The target is phosphoribosyl-AMP cyclohydrolase from Chromobacterium violaceum: MSSVSASWLDEVKWDDKGLVTAIAQDAASGRVLMVAWMNRESLQLTADTGIAHYWSRSRRKLWKKGEESGHLQTVRELRLDCDGDVIVMQIEQIGGIACHTGRESCFYRRFENGGWTTVDAVLKDPRAIYHP

The starting design is a minibinder of 94 residues: SRDGRVLDIFIDVFEELGPGNLSESEKEFGYDVIDHFFMGNDIDRLSNDEVVRKFREMFYRKLDRSDFSEEQKRHLRAFAEEYLRVVRERLRQQ

Predicted structure:
Amino acid sequence: MSSVSASWLDEVKWDDKGLVTAIAQDAASGRVLMVAWMNRESLQLTADTGIAHYWSRSRRKLWKKGEESGHLQTVRELRLDCDGDVIVMQIEQIGGIACHTGRESCFYRRFENGGWTTVDAVLKDPRAIYHP
Amino acid sequence: SRDGRVLDIFIDVFEELGPGNLSESEKEFGYDVIDHFFMGNDIDRLSNDEVVRKFREMFYRKLDRSDFSEEQKRHLRAFAEEYLRVVRERLRQQ
């Protein structure tokens, strides 16, 4: 029993895949920006660096959002919910675009009139990253 | 777990069929759809047929909303049909 243990990580209710849901919320506006997974390693790195790290199951690796663009998510606060199975992060989204669609938030559809309506503008055309 | 085994099939088939067939941006789209699908669905509550059908619906919805060219969209639709045919076969062999 000689392993180093981060006891605060043990308070998280990791699911049967070793994951927890993480919600990124803009610290200034309160806008919910995105939801992704964290595992133990990504949550530890997030706490240690103050930069959001997630887990990509399809790529089977850590995902440091914005690493390529420099549009990182700086973390101002981490909170664990009462059941221990959700993390909420207060973050600053460098560049102001958290969604790959070019929108500020991945939550850009609103329930209205019995359906889901796109109500947020594309702020940066995702096709603008191509250099034909 | 079943979720993990199903995910592994989706990844394995994607990595078998994608190289040499998809551009880098098309591969990234595929990985992102896989991540979103498995985040948004409780696989243990879905039959194999439901998994494939729901994935197909999400893939096409996200593709239609993307800014890929029409040629790329046609290519990705054709890819998705072959991809899911192979996935369905692999799931049946479980």

The site centres on a basic stretch of the target: Ser56, Arg57, Ser58, Arg59 and Arg60. The binder's first two helices face it with acidic side chains. Nearby on the target are a hydrophobic strand (Val35, Ala36, Trp37), a loop from His100 to Arg103, and Tyr108 and Arg109.

All structures are predicted, and every effect on binding is a computed judgement of the modelled interface, not a measurement. Each variant is compared with its parent, the best design so far.

## Variant 1: positions 28, 65 and 67

The binder takes aspartate in place of Glu28, leucine in place of Arg65 and asparagine in place of Asp67. Predicted binding is far stronger, and this becomes the parent.

In helix 3, Arg65 lies near the target's like-charged Arg109, whereas Leu65 rests against target Tyr108. In helix 2, Asp28 keeps the salt bridge to target Arg59, adds a backbone hydrogen bond to it, and touches Tyr130 and Pro132. The binder's loop residue Asn67 reaches target Pro126. Trading repulsion for hydrophobic contact plausibly helps, but the three effects cannot be separated.

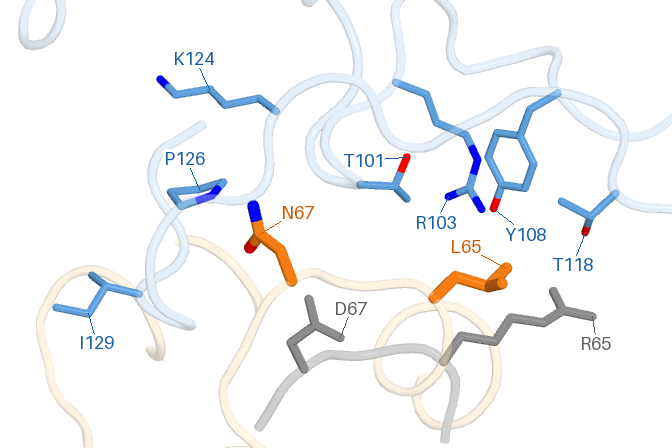
Leucine in place of Arg65 and asparagine in place of Asp67 near target Tyr108 and Pro126, with old side chains gray, new ones orange and target residues blue. These views use one predicted model apiece and draw its polar contacts as dashes; the text counts only contacts that most of the models share.

## Variant 2: position 62

With glutamine in place of Lys62, the binder outperforms its parent in silico, so the mutation is kept.

The helix 3 lysine lies against target His100, while the glutamine only grazes Thr101 and Tyr108. Binder Asp32 now meets target His100, and binder Asn67 forms a main-chain hydrogen bond with target Thr101. Removing a positive charge may let the binder settle against this loop.

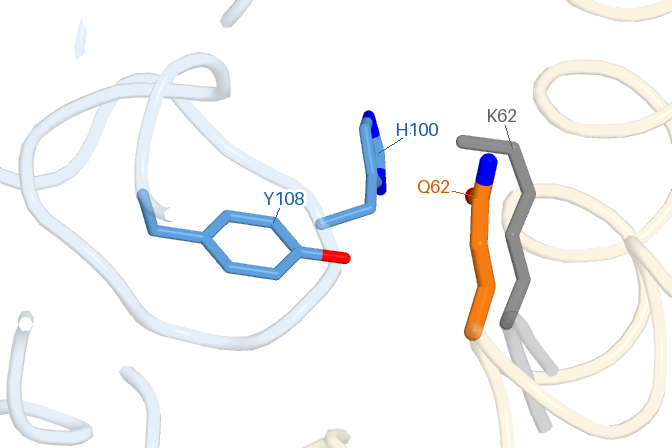
Glutamine in place of Lys62, with target His100 and Tyr108.

## Variant 3: positions 11 and 32

Valine in place of Ile11 and serine in place of Asp32 give a predicted gain, and both are carried forward.

Val11, in helix 1, touches target Ser58 and Arg60 just as isoleucine does. Ser32, in helix 2, stays against target His100 but gives up the aspartate's hydrogen bond to it, its salt bridge to Arg59 and its contact with Trp63. Meanwhile, target Arg60 gains a backbone hydrogen bond with binder Asp8 and a salt bridge with binder Glu15, suggesting that helix 1 fits more closely.

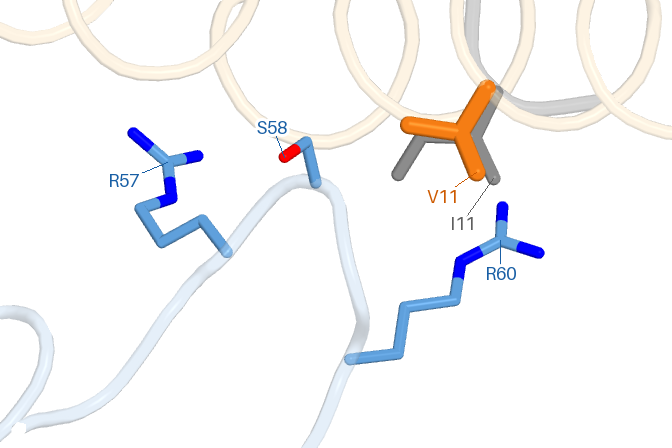
Valine in place of Ile11, with target Arg57, Ser58 and Arg60.

## Variant 4: positions 39, 69 and 72

This variant has phenylalanine in place of Met39, phenylalanine in place of Ser69 and leucine in place of Gln72. It underperforms in silico and is set aside.

Phe39 covers the same target residues as methionine (Val35, Ala36 and Trp37), but binder Asp35 loses touch with that tryptophan. Positions 69 and 72 make no lasting target contact before or after. A rigid ring may suit the strand less than a flexible chain, though the other mutations could act through the binder's fold.

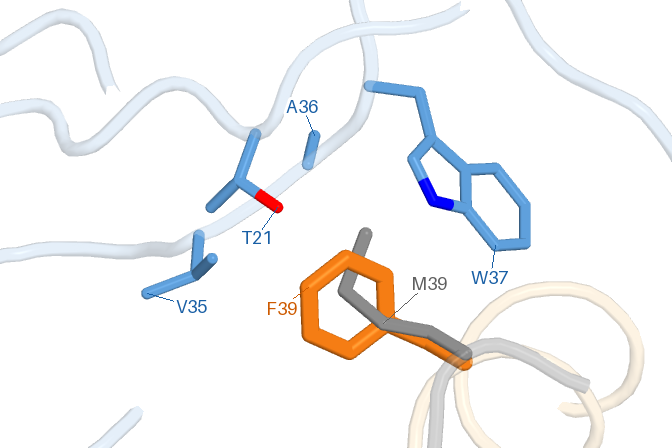
Phenylalanine in place of Met39, with target Val35, Ala36 and Trp37.

## Variant 5: position 68

Leucine in place of Phe68 leaves predicted binding about the same, and the parent stays. Neither side chain at this loop position holds a contact with the target, which probably explains the tolerance.

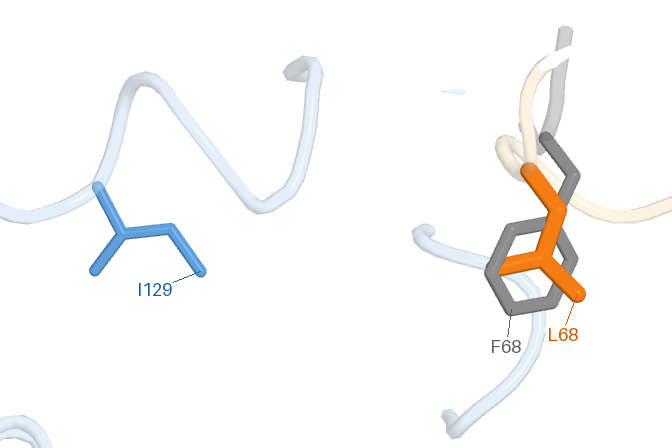
Leucine in place of Phe68, with target Ile129.

## Variant 6: position 32

Putting aspartate back in place of Ser32 brings no clear predicted change, so serine remains.

Aspartate recovers its salt bridge to target Arg59, hydrogen bond to His100 and contact with Trp63. Extra polar contacts need not pay, perhaps because burying a charge costs it its water. The tie also suggests that Val11 accounts for the gain in variant 3.

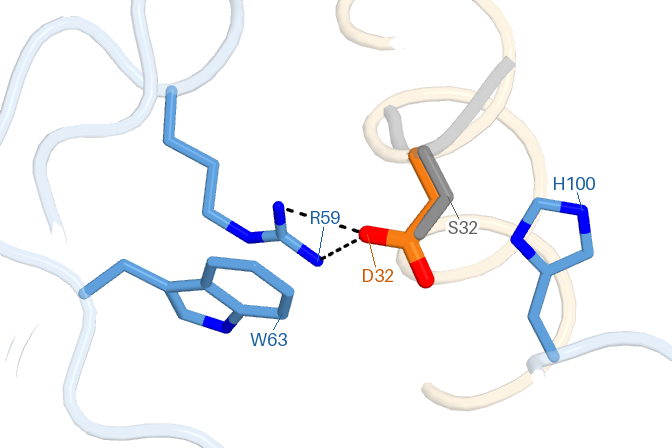
Aspartate in place of Ser32, with target Arg59, Trp63 and His100.

## Variant 7: positions 25 and 32

Glutamate in place of Ser25 accompanies aspartate in place of Ser32. The pair performs about level with the parent in silico and is not kept.

Glu25, in helix 2, gains contact and a main-chain hydrogen bond with target Tyr130, and Asp32 again pairs with target Arg59. Binder His36 loses target His100, so gains and losses may cancel.

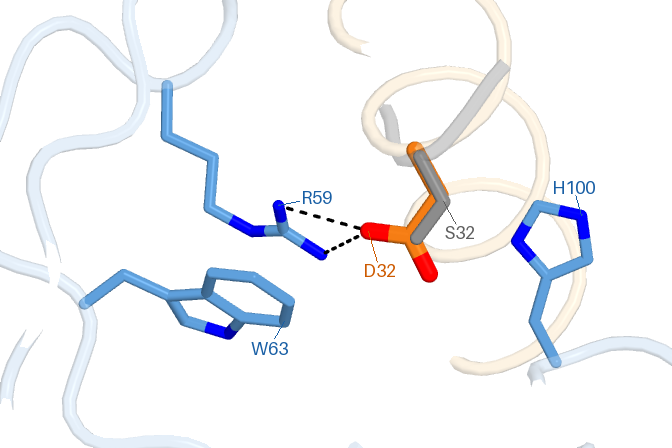
Aspartate in place of Ser32, beside target Arg59, Trp63 and His100.

## Variant 8: positions 29, 39 and 67

Tyrosine in place of Phe29, serine in place of Met39 and phenylalanine in place of Asn67 produce a large predicted loss. The parent stands.

Tyr29 still touches target His100. Ser39 retains only Trp37 of the target's hydrophobic strand. Phe67 abandons target Thr101, Gly102 and Val122 for Asp125, Pro126 and Arg127. Uncovering the strand is a likely cost, although the displaced loop may contribute too.

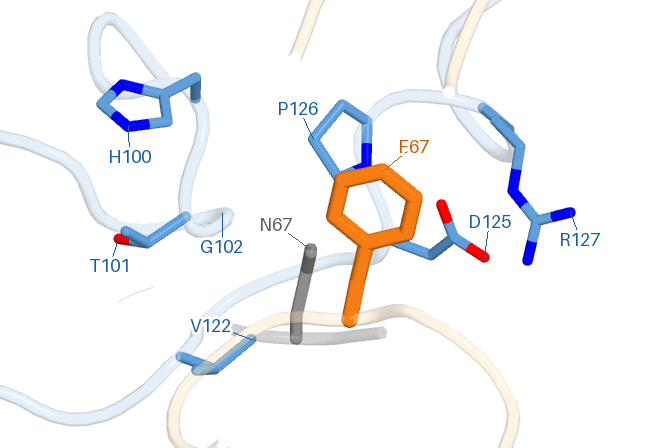
Phenylalanine in place of Asn67, with target Thr101, Val122, Pro126 and Arg127.

## Variant 9: positions 28, 29 and 36

Helix 2 receives lysine in place of Asp28, asparagine in place of Phe29 and lysine in place of His36. Predicted binding is far weaker, and none is retained.

Lys28 forms a salt bridge with target Glu68 instead of Arg59. Asn29 scarcely reaches target His100, though Lys36 keeps that contact. Binder Val11 also loses target Arg60. Added positive charge probably suits this basic surface poorly, but the missing ring at 29 could share the blame.

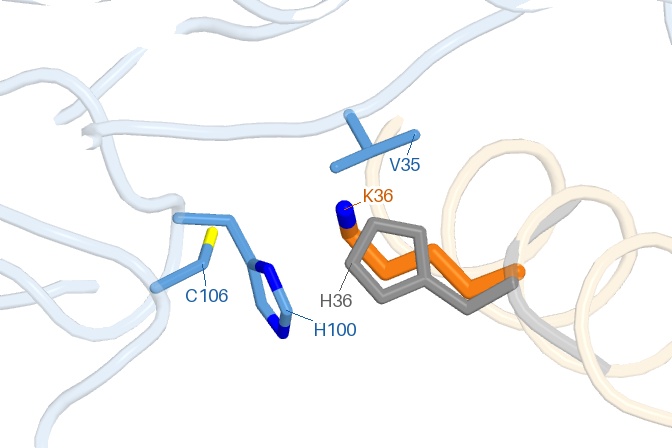
Lysine in place of His36, with target Val35, His100 and Cys106.

## Variant 10: position 35

With isoleucine in place of Asp35, the binder greatly underperforms in silico, and the mutation is dropped.

From helix 2, Asp35 hydrogen-bonds to target Ser56 and Ser58 and to the backbone of Arg57 and Ser58, while forming a salt bridge with Arg59. An isoleucine side chain can make none of these bonds. The variant cannot be placed reliably on the target, which suggests that this network anchors the interface.

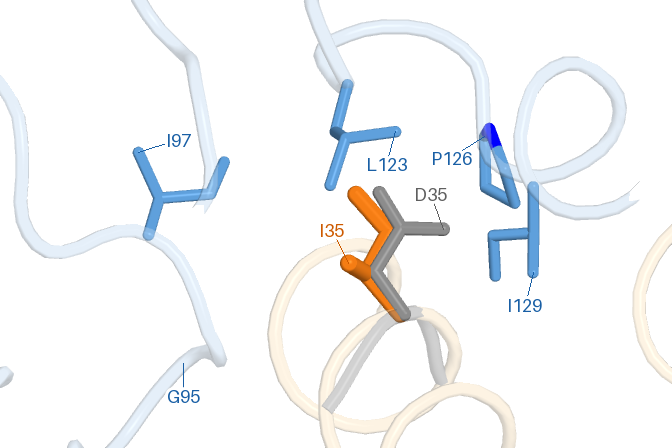
Isoleucine in place of Asp35, with the old binder laid onto the new pose near target Gly95, Ile97 and Leu123.

## Variant 11: positions 32 and 62

Phenylalanine in place of Ser32 comes with lysine in place of Gln62. The predicted loss is large, so the parent is unchanged.

Phe32 still touches target His100, but Lys62 lacks the hydrogen bond that glutamine makes to it in the current parent. Target Arg60 also loses its backbone hydrogen bond with binder Asp8 and its salt bridge with binder Glu15. Variant 2 implicates the lysine, and bulk at 32 may add to the cost.

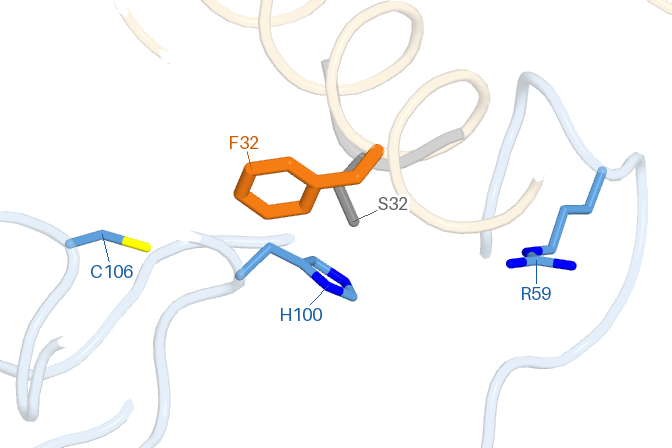
Phenylalanine in place of Ser32, with target Arg59, His100 and Cys106.

## Variant 12: position 4

Aspartate in place of Gly4 is roughly neutral in silico and is not adopted.

The helix 1 glycine only brushes target Arg57, whereas aspartate forms salt bridges with both Lys17 and Arg57. These may be too exposed to add much, or be offset by binder Asp8 losing its backbone hydrogen bond to target Arg60.

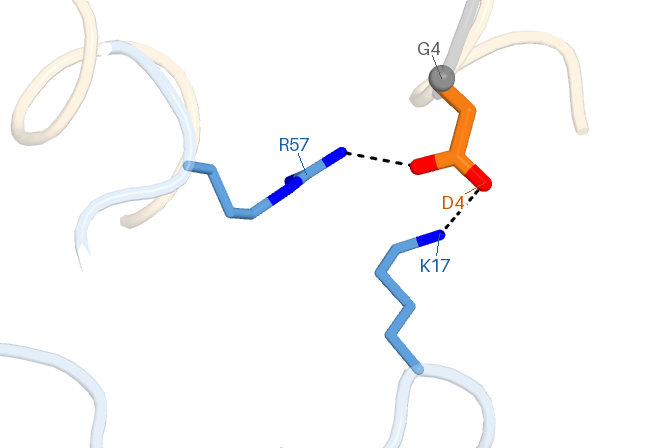
Aspartate in place of Gly4, with target Lys17 and Arg57.

## Variant 13: position 67

With glycine in place of Asn67, predicted binding hardly moves, and asparagine stays.

Contacts with target Gly102 and Val122 disappear, but the main-chain hydrogen bond to Thr101 survives. The asparagine side chain therefore seems dispensable.

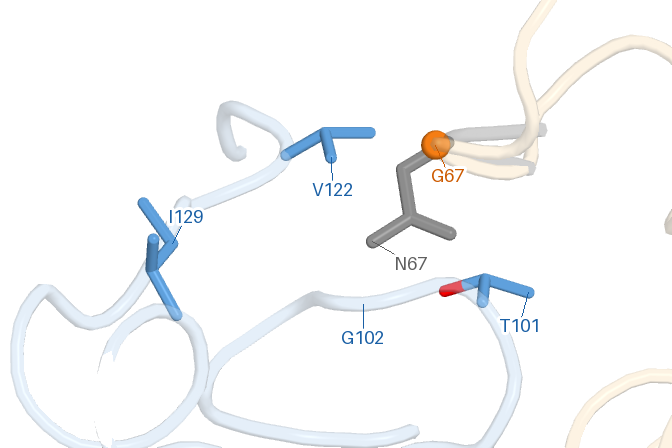
Glycine in place of Asn67, with target Thr101, Gly102 and Val122.

## Variant 14: positions 31 and 65

Alanine in place of Tyr31 and tyrosine in place of Leu65 weaken predicted binding, and neither is kept.

Ala31, in helix 2, preserves the backbone hydrogen bond to target Ser58 and contact with Arg59, but no longer lies against Ser58. Tyr65 reproduces leucine's contacts with target Arg103 and Tyr108. Lost packing at 31 is the more visible explanation, though neither mutation is tested alone.

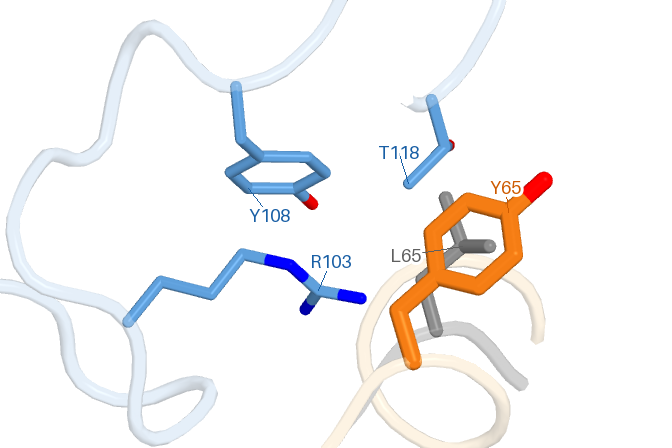
Tyrosine in place of Leu65, with target Arg103, Tyr108 and Thr118.

## Variant 15: position 28

Methionine in place of Asp28 causes a large predicted loss and is discarded.

Methionine touches target Arg59 and Pro132 but cannot form the aspartate's salt bridge. Binder Asp8 and Glu15 each lose a bond to target Arg60 as well. Together with variant 9, this suggests that position 28 needs its negative charge.

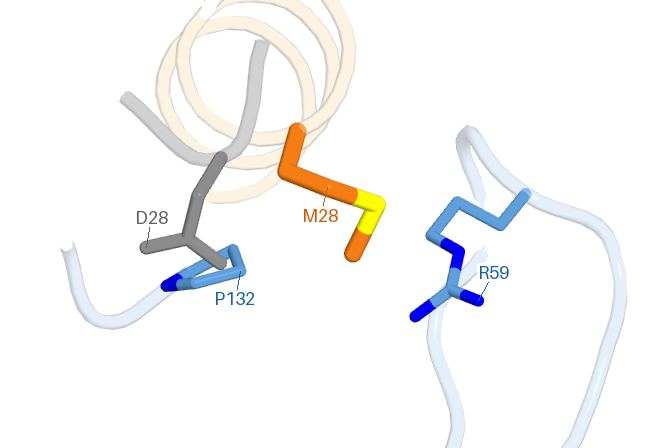
Methionine in place of Asp28, with target Arg59 and Pro132.

## What the target wants

Variant 3 is the best design overall, with far stronger predicted binding than the start and a confidently modelled interface. It carries Val11, Asp28, Ser32, Gln62, Leu65 and Asn67.

Its sequence is: SRDGRVLDIFVDVFEELGPGNLSESEKDFGYSVIDHFFMGNDIDRLSNDEVVRKFREMFYRQLDLSNFSEEQKRHLRAFAEEYLRVVRERLRQQ

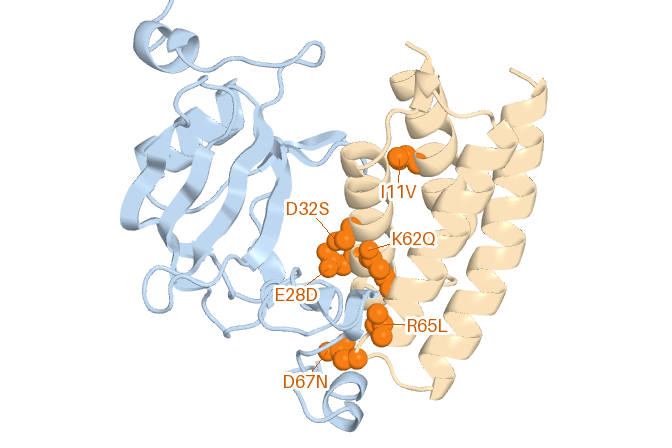
The whole final complex, with the target pale blue, the binder pale orange and side chains that differ from the start as orange spheres.

Above all, the predictions favor an acidic face against the target's Ser56 to Arg60 stretch. Binder Asp35 and Asp28 have the clearest support, while Asp3, Asp8, Asp12 and Glu15 supply further modelled salt bridges. Near target His100, they prefer neutral glutamine to lysine at binder position 62.

With less certainty, because the mutations come in groups, they favor valine at 11, an aromatic ring at 31, flexible methionine at 39 over the hydrophobic strand, and leucine at 65 beside target Tyr108. Position 32 accepts serine or aspartate, 67 tolerates glycine, and 68 tolerates leucine.

The predictions argue against hydrophobic replacements for Asp28 or Asp35, against adding positive charge opposite this basic site, and more tentatively against shrinking Tyr31 or Met39. Extra salt bridges from positions 4 and 32 bring no clear predicted gain.